# Antibody substitutions against an archaeal ParE toxin

The target is the ParE toxin of an archaeal type II toxin-antitoxin system, parDE: MLLNIMYEIRSIPLFDDVFSKIIPLNKQDDFKRRILKLSENPYAGKPLGYKYLREIKLDKFRVYYMVFDKEVIVLLITVSDKKTQKKTIDFIKQNTHLFKEIVKNINNKGVM

The starting antibody Fv, numbered sequentially along each chain, is: VH: QVQLQESGPGLVKPSETLSLTCTVSGGYDIFDIWSWIRQPPGKGLEWIGYILYASITIYNPSLKSRVTISVDTAKNQFSLNLNSVTAADTAVYYCARLGQGDEDEEKPYNAMDVWGQGTPVTVSS VL: DIVMTQSPLSLPVTPGEPASMSCRSSQSVLDDIGLNYLDWYLQKPGQSPQLLIYLASNRASGVSDRFSGSGSGTNFTLKISRVEAEDVGVYYCMQRSLLPVTFGPGTKVDIK

Co-folded model of the target and the binder:
Amino acid sequence: MLLNIMYEIRSIPLFDDVFSKIIPLNKQDDFKRRILKLSENPYAGKPLGYKYLREIKLDKFRVYYMVFDKEVIVLLITVSDKKTQKKTIDFIKQNTHLFKEIVKNINNKGVM
Amino acid sequence: QVQLQESGPGLVKPSETLSLTCTVSGGYDIFDIWSWIRQPPGKGLEWIGYILYASITIYNPSLKSRVTISVDTAKNQFSLNLNSVTAADTAVYYCARLGQGDEDEEKPYNAMDVWGQGTPVTVSS
Amino acid sequence: DIVMTQSPLSLPVTPGEPASMSCRSSQSVLDDIGLNYLDWYLQKPGQSPQLLIYLASNRASGVSDRFSGSGSGTNFTLKISRVEAEDVGVYYCMQRSLLPVTFGPGTKVDIK
């Protein structure tokens, strides 16, 4: 490995809201630390049909994220439990173009 | 069958705030994307913005400084506020759903598949 | 902003005959996985717009198979195989690949 690149972990408001609502308060700090490990290994999660769309399993919960190699960003999209997993994955896949556009505007500091 | 209905005042004075509400009947899904679009008299369509998951807003840059879109999930409603209006804001205002493919049907991918009937708004002194 | 253009702006038609109209975007609406984020709407006189075609070529539910969409990238076509009187109205293309979402100026279809 010639380079060891650390990805910036970013989240959208959807992730922040769902995480705070469904993850038990006493587990949130531990889960955040486990998520931050993606900065060193962004492709550690299970691919969801696309190389850049991944999930990690934290206890009974799933965290969904996208990897942006050019921008060097991991974008945290949302969290689900097992019961809402399919609907959540479908929502993310249908909106990948929108999430890509969000990341472009973050890097460019442009007006949305 | 999802249906959308815009409501609000048809006449707004210049410099005041335009406030519209879209009521969703026949099922409100928090994963759907809700949108406002407007059409000035005799002209084409202009996208105002989206709201996703009741909290993520994305606005047309032409309106971003003046516009707010919000959701009241308890009432199955989403709303548009447009500040400091002028005659240029006279238009028919539409609410719309960007539906998501779900379950076993042939699914649209974020198409604006349901529109309200539209509500005319005149900005006049 | 992606500028959408449509041709012709006015399209007189004869019932029973085919009709065709085009839409061009100033930038590609094709994403990395081969989806064209280009939709077509019909606005009949005095009505709200209704979805005809999504993602360039998919007919919306309940839309007659007389309508077909084609194209990729920057150049798109909507065809009506046999025009009917109820097809009168303004046809708009819309891109949702890049923000802001933008519409074309419309093609007005009238019976001769």

Every structure and binding outcome here is a computer prediction, not a measurement.

## VL Tyr37 and the VH loops

VH Tyr109 grazes target Gln94, while VL Tyr37 packs against target His97 and hydrogen-bonds to it. Does VH Y109P + VL Y37E hold the target more tightly? Seemingly not; its predicted grip loosens, and the starting design stays. No reliable pose emerges, though losing the ring beside His97 may contribute.

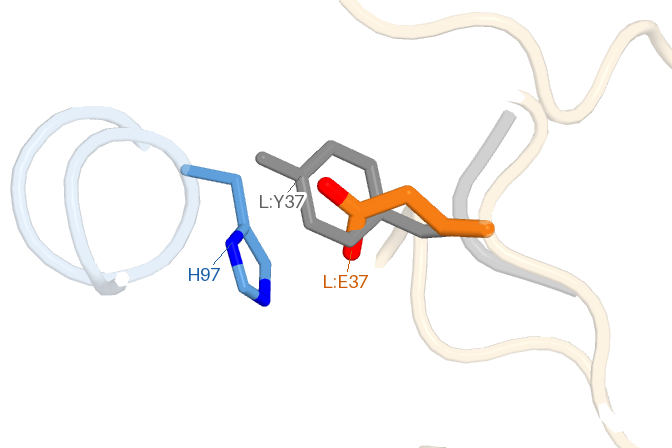
VL Y37E is shown by target His97, with the old side chain gray, the new one orange and the target blue. The close-ups each come from a single predicted structure, whose polar contacts are dashed; the description keeps to bonds found in a majority of the models.

VH Asp29 forms a salt bridge with target Lys87, VH Gln100 rests on target Phe91, and VH Gly101 makes a backbone hydrogen bond to target Gln94. Would VH D29E + Q100R + G101F bind better or worse? Worse; predicted binding drops, so we keep the start. The mutant cannot be placed with confidence, and crowding where the glycine sat is only one possibility.

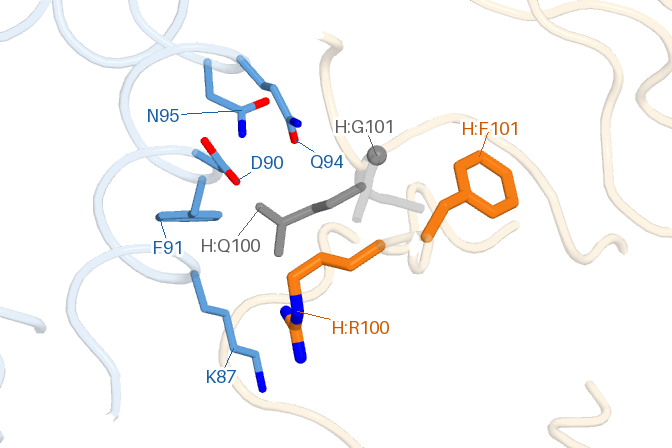
VH Q100R + G101F appears with target Lys87, Asp90, Phe91, Gln94 and Asn95.

VH Leu52 lies against target Leu98, VH Gln100 against Phe91, and VL Tyr37 against His97. Does VH L52M + VH Q100N + VL Y37T reduce the hold? Yes, the modelled hold is greatly reduced, and the start remains our reference. With three positions changed and no trustworthy pose, we cannot single out a cause.

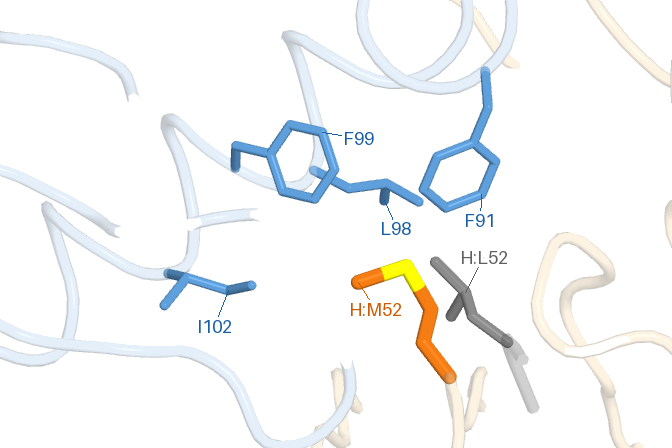
VH L52M is drawn with target Phe91, Leu98, Phe99 and Ile102.

## Around target Phe91 and Gln94

VH Phe31 packs on target Lys87 and Phe91, VH Glu103 brushes Lys86, and VH Asn110 lies against Gln94, hydrogen-bonding to its backbone. Does VH F31Y + E103I + N110Q make the antibody less effective? No, it is predicted to bind more effectively, and becomes the best design so far.

VH Tyr31 keeps the ring contacts, VH Ile103 settles against target Asp90, Lys93 and Gln94, and the longer VH Gln110 retains the backbone bond while reaching target Asn95. Broader contact with this helix plausibly helps, but the three substitutions share the credit.

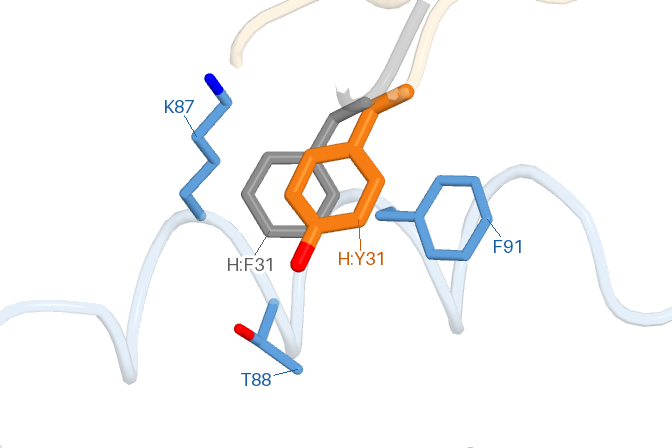
VH F31Y is shown beside target Lys87, Thr88 and Phe91.

VH Tyr31 now touches both Lys87 and Phe91 of the target. Might VH Y31D bind more poorly? Yes, poorer binding is expected, so tyrosine stays. The aspartate forms a salt bridge with Lys87 but leaves Phe91, and VH Gln110 loses its bond to the Gln94 backbone. An exposed charge pair apparently cannot repay the lost aromatic packing.

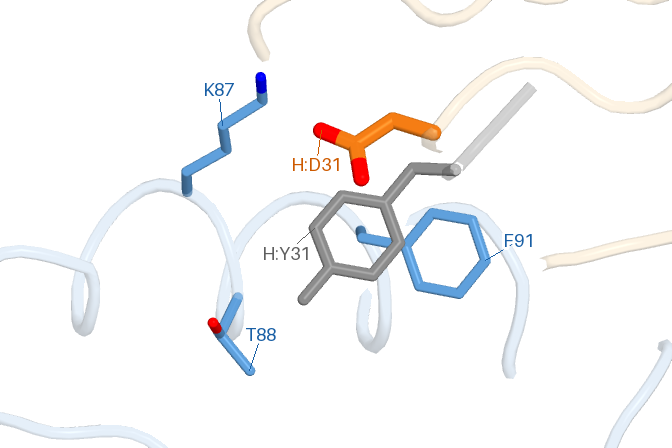
VH Y31D is drawn with target Lys87, Thr88 and Phe91.

VH Tyr50 leans on target Leu98, VH Ile103 on Asp90, Lys93 and Gln94, and VL Tyr37 on His97. Does VH Y50V + VH I103K + VL Y37P grip more tightly? Seemingly not; the computed grip is far looser, and the mutant is dropped. Its pose is uncertain, but removing two rings could strip away useful packing. Every mutant replacing VL Tyr37 has fared worse, though none changes it alone.

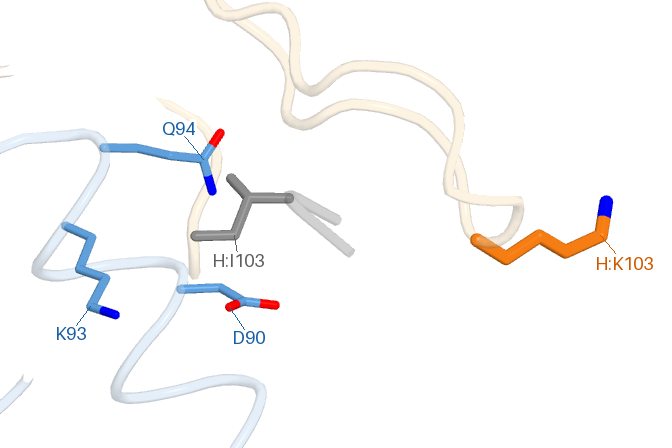
VH I103K, laid onto the earlier design's pose, appears with target Asp90, Lys93 and Gln94.

VH Gln100 now hydrogen-bonds to target Asn95, and VH Tyr109 has no lasting contact. Would VH Q100M + Y109R bind better or worse? Better; predicted binding improves, and both substitutions carry forward.

VH Met100 packs against target Asp90 and Phe91, while VH Arg109 only skims Asp90 and Gln94. VH Tyr31 also gains packing and a hydrogen bond with target Thr88. A flexible, nonpolar methionine should suit Phe91, and arginine brings positive charge near Asp90, but we cannot separate their effects.

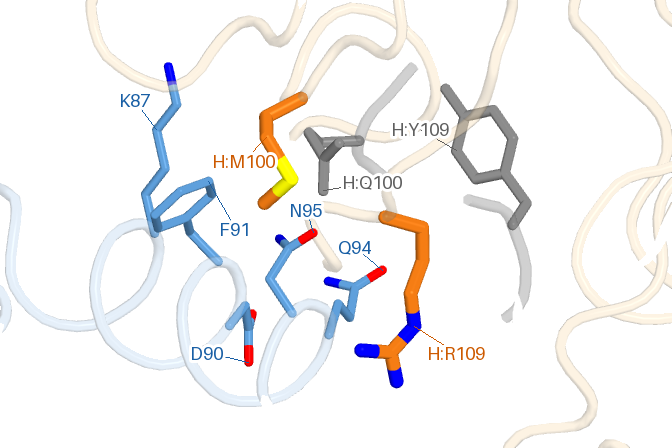
VH Q100M + Y109R is shown with target Lys87, Asp90, Phe91, Gln94 and Asn95.

## VL Arg96 and the surrounding loops

VH Pro108 packs on target Asp90 and makes a backbone hydrogen bond to Gln94. VL Ile33 contacts target Tyr50 and Lys93, and VL Arg96 lightly touches His97. Does VH P108I + VL I33F + VL R96K weaken the hold? Yes, the predicted hold is much weaker, and none is kept. No dependable pose is available to explain why.

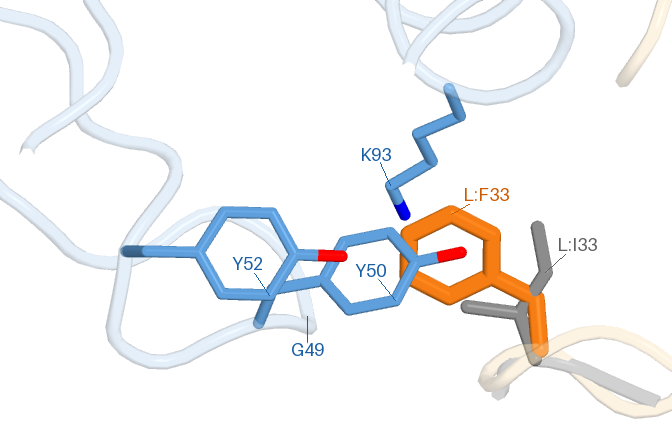
VL I33F, laid onto the earlier design's pose, appears with target Gly49, Tyr50, Tyr52 and Lys93.

VH Ile58 rests against target Glu101, with VL Arg96 still at the edge of His97. Does VH I58R + VL R96K make binding less effective? Yes, far less effective in the prediction, so both are discarded. Arginine might have paired with Glu101, but no convincing pose forms. VL R96K, shared with the previous mutant, is a suspect, though never tested alone.

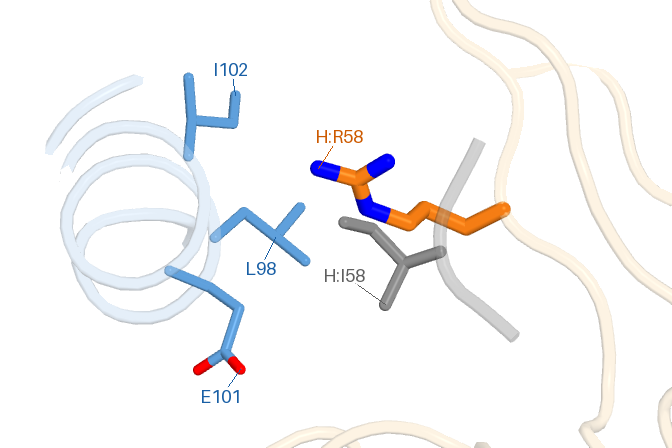
VH I58R is drawn with target Leu98, Glu101 and Ile102.

## The first and second VH loops

In the best design so far, VH Tyr31 packs against target Leu14, Lys87, Thr88 and Phe91, and hydrogen-bonds to Thr78 and Thr88. Might VH Y31D bind more poorly in this setting? Yes, much poorer binding is expected, and tyrosine stays. This time the mutant has no credible pose. The same substitution probably costs more because the tyrosine now does more.

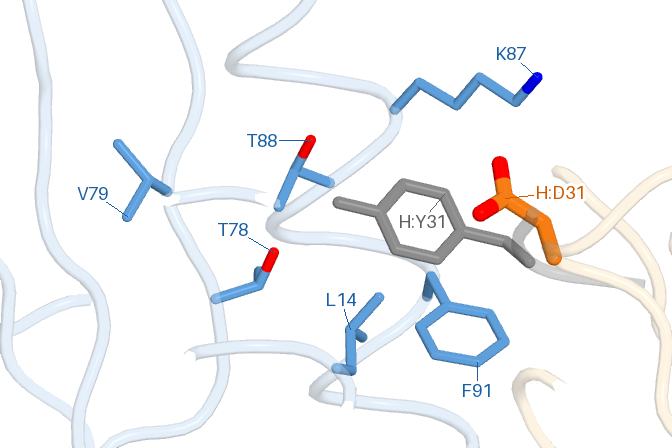
VH Y31D is shown with target Leu14, Thr78, Val79, Lys87, Thr88 and Phe91.

VH Ala54 makes no sustained contact with the target. Does VH A54K hold on more tightly? Seemingly yes; the predicted grip tightens, giving a new best design so far.

The lysine forms a salt bridge with target Asp17, despite the like charge of target Lys21 nearby. VH Ile33 also gains packing on Phe91, and VH Ile58 on Leu98. Unlike the aspartate at VH 31, this charge displaces no existing contact, which may be why it pays.

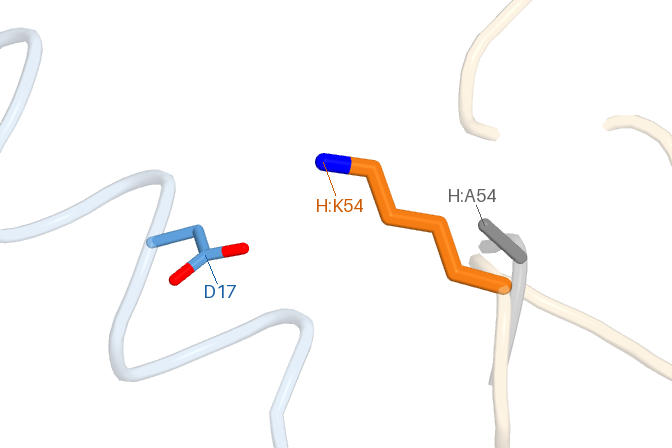
VH A54K is drawn beside target Asp17.

VH Tyr31 sits among target Leu14, Thr78, Lys87, Thr88 and Phe91, while VL Ser97 just reaches target His97. Would VH Y31K + VL S97V bind better or worse? Much worse; predicted binding drops sharply, and we keep neither.

The lysine retains only Phe91, and the valine still merely brushes His97. The pose shifts, and the salt bridge from VH Asp29 to target Lys87 breaks. Losing the tyrosine is the likelier cause, although VL S97V is not tested separately.

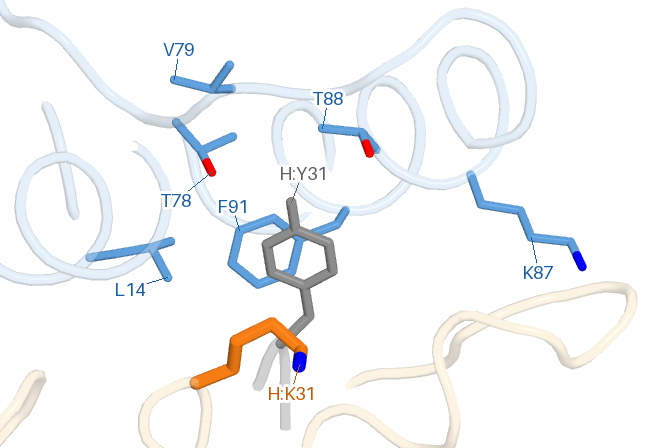
VH Y31K appears with target Leu14, Thr78, Val79, Lys87, Thr88 and Phe91.

VH Ile30 grazes target Leu14 and Val18, next to VH Tyr31 in its niche. Does VH I30L + Y31E reduce the hold? Yes, the computed hold is greatly reduced, and the best design so far stands.

The leucine makes no stable contact, the glutamate hardly reaches Phe91, and the VH Asp29 salt bridge again disappears. Mutants with either charge at VH 31 fare worse, suggesting that ring shape and packing matter more here than charge.

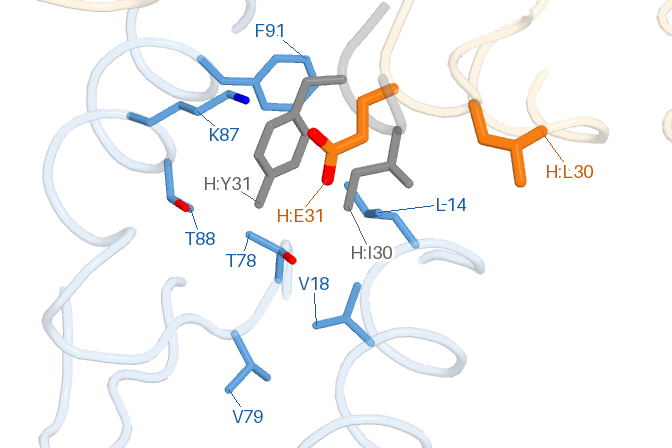
VH I30L + Y31E is shown with target Leu14, Val18, Thr78, Val79, Lys87, Thr88 and Phe91.

## The second and third VH loops

VH Ile58 packs on target Leu98. Does VH I58L make the antibody less effective? No; it is predicted to be about equally effective, and isoleucine stays. Leucine makes the same contact, so this spot seems to accept either branching pattern in a nonpolar side chain of this size.

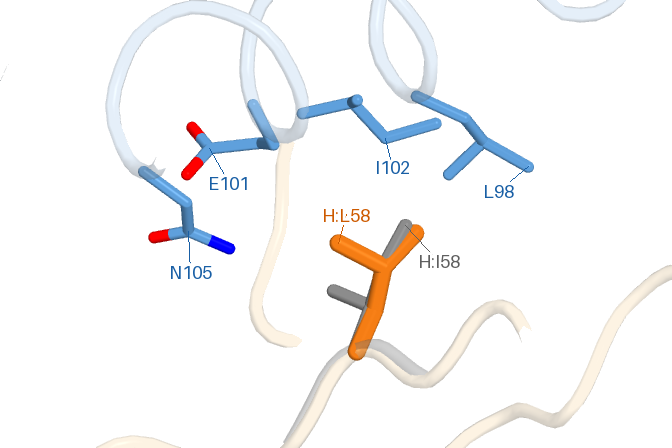
VH I58L is drawn with target Leu98, Glu101, Ile102 and Asn105.

VH Ile56 contacts target Ile12, Pro13 and Ile102, while VH Pro108 now only skims Lys86, Asp90 and Gln94. Might VH I56S + P108Y bind more poorly? No; it is expected to bind better, and both substitutions are kept.

The small serine barely reaches the isoleucine's former partners. VH Tyr108, however, packs along target Lys86, Lys87 and Asp90, with backbone hydrogen bonds to Asp90 and Gln94. Those gains plausibly outweigh the lost packing, though neither substitution is tested alone.

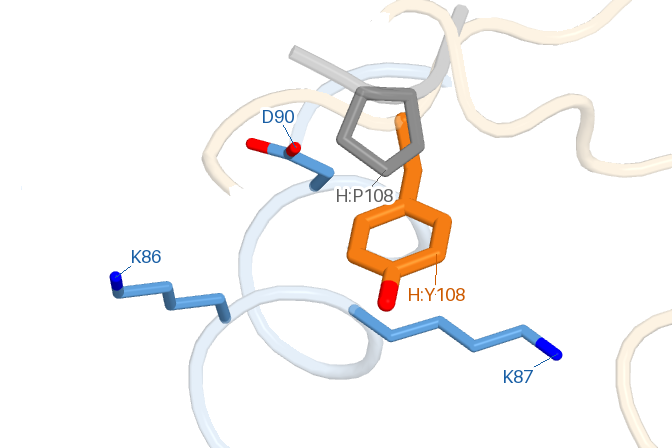
VH P108Y is shown with target Lys86, Lys87 and Asp90.

## What this target wants from a binder

The best design overall carries VH F31Y + A54K + I56S + Q100M + E103I + P108Y + Y109R + N110Q, with VL unchanged. It has a confidently modelled interface and is predicted to bind far better than the start.

Its sequence is: VH: QVQLQESGPGLVKPSETLSLTCTVSGGYDIYDIWSWIRQPPGKGLEWIGYILYKSSTIYNPSLKSRVTISVDTAKNQFSLNLNSVTAADTAVYYCARLGMGDIDEEKYRQAMDVWGQGTPVTVSS VL: DIVMTQSPLSLPVTPGEPASMSCRSSQSVLDDIGLNYLDWYLQKPGQSPQLLIYLASNRASGVSDRFSGSGSGTNFTLKISRVEAEDVGVYYCMQRSLLPVTFGPGTKVDIK

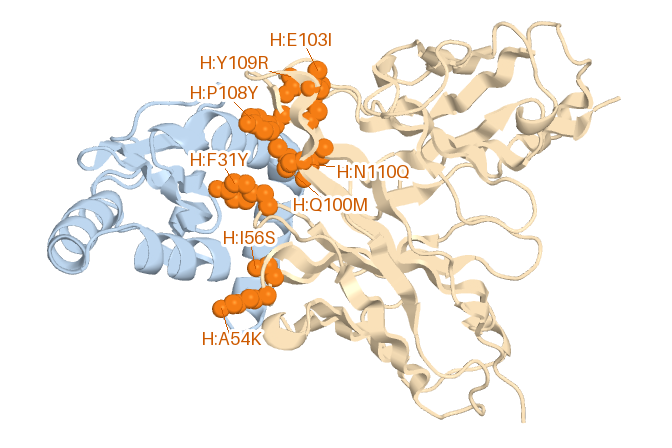
The whole final complex shows the target in pale blue, the binder in pale orange and the changed side chains as orange spheres.

The predictions favor aromatic and nonpolar packing around target Phe91. The clearest preference is at VH 31, where tyrosine supplies a ring for packing and hydrogen-bonds to target Thr78 and Thr88. VH Ile33, Leu52 and Met100 surround Phe91, and VH Tyr108 extends the contact along the helix. Target Leu98 is covered by VH Tyr50, VL Leu99 and VH 58, where isoleucine or leucine serves.

They also favor complementary charges around that core: VH Asp29 for target Lys87, VH Lys54 for Asp17, and VH Arg109 for Asp90. Only Lys54 shows its benefit as a single substitution. Polar VH Gln110 meets target Gln94 and Asn95, while VL Tyr37 packs on Gln94 and the VL Arg96 backbone bonds to His97.

Above all, the predictions argue against a charged residue at VH 31, even one that offers a salt bridge. More tentatively, since those substitutions always come with others, they favor leaving VL Tyr37 and VL Arg96 in place.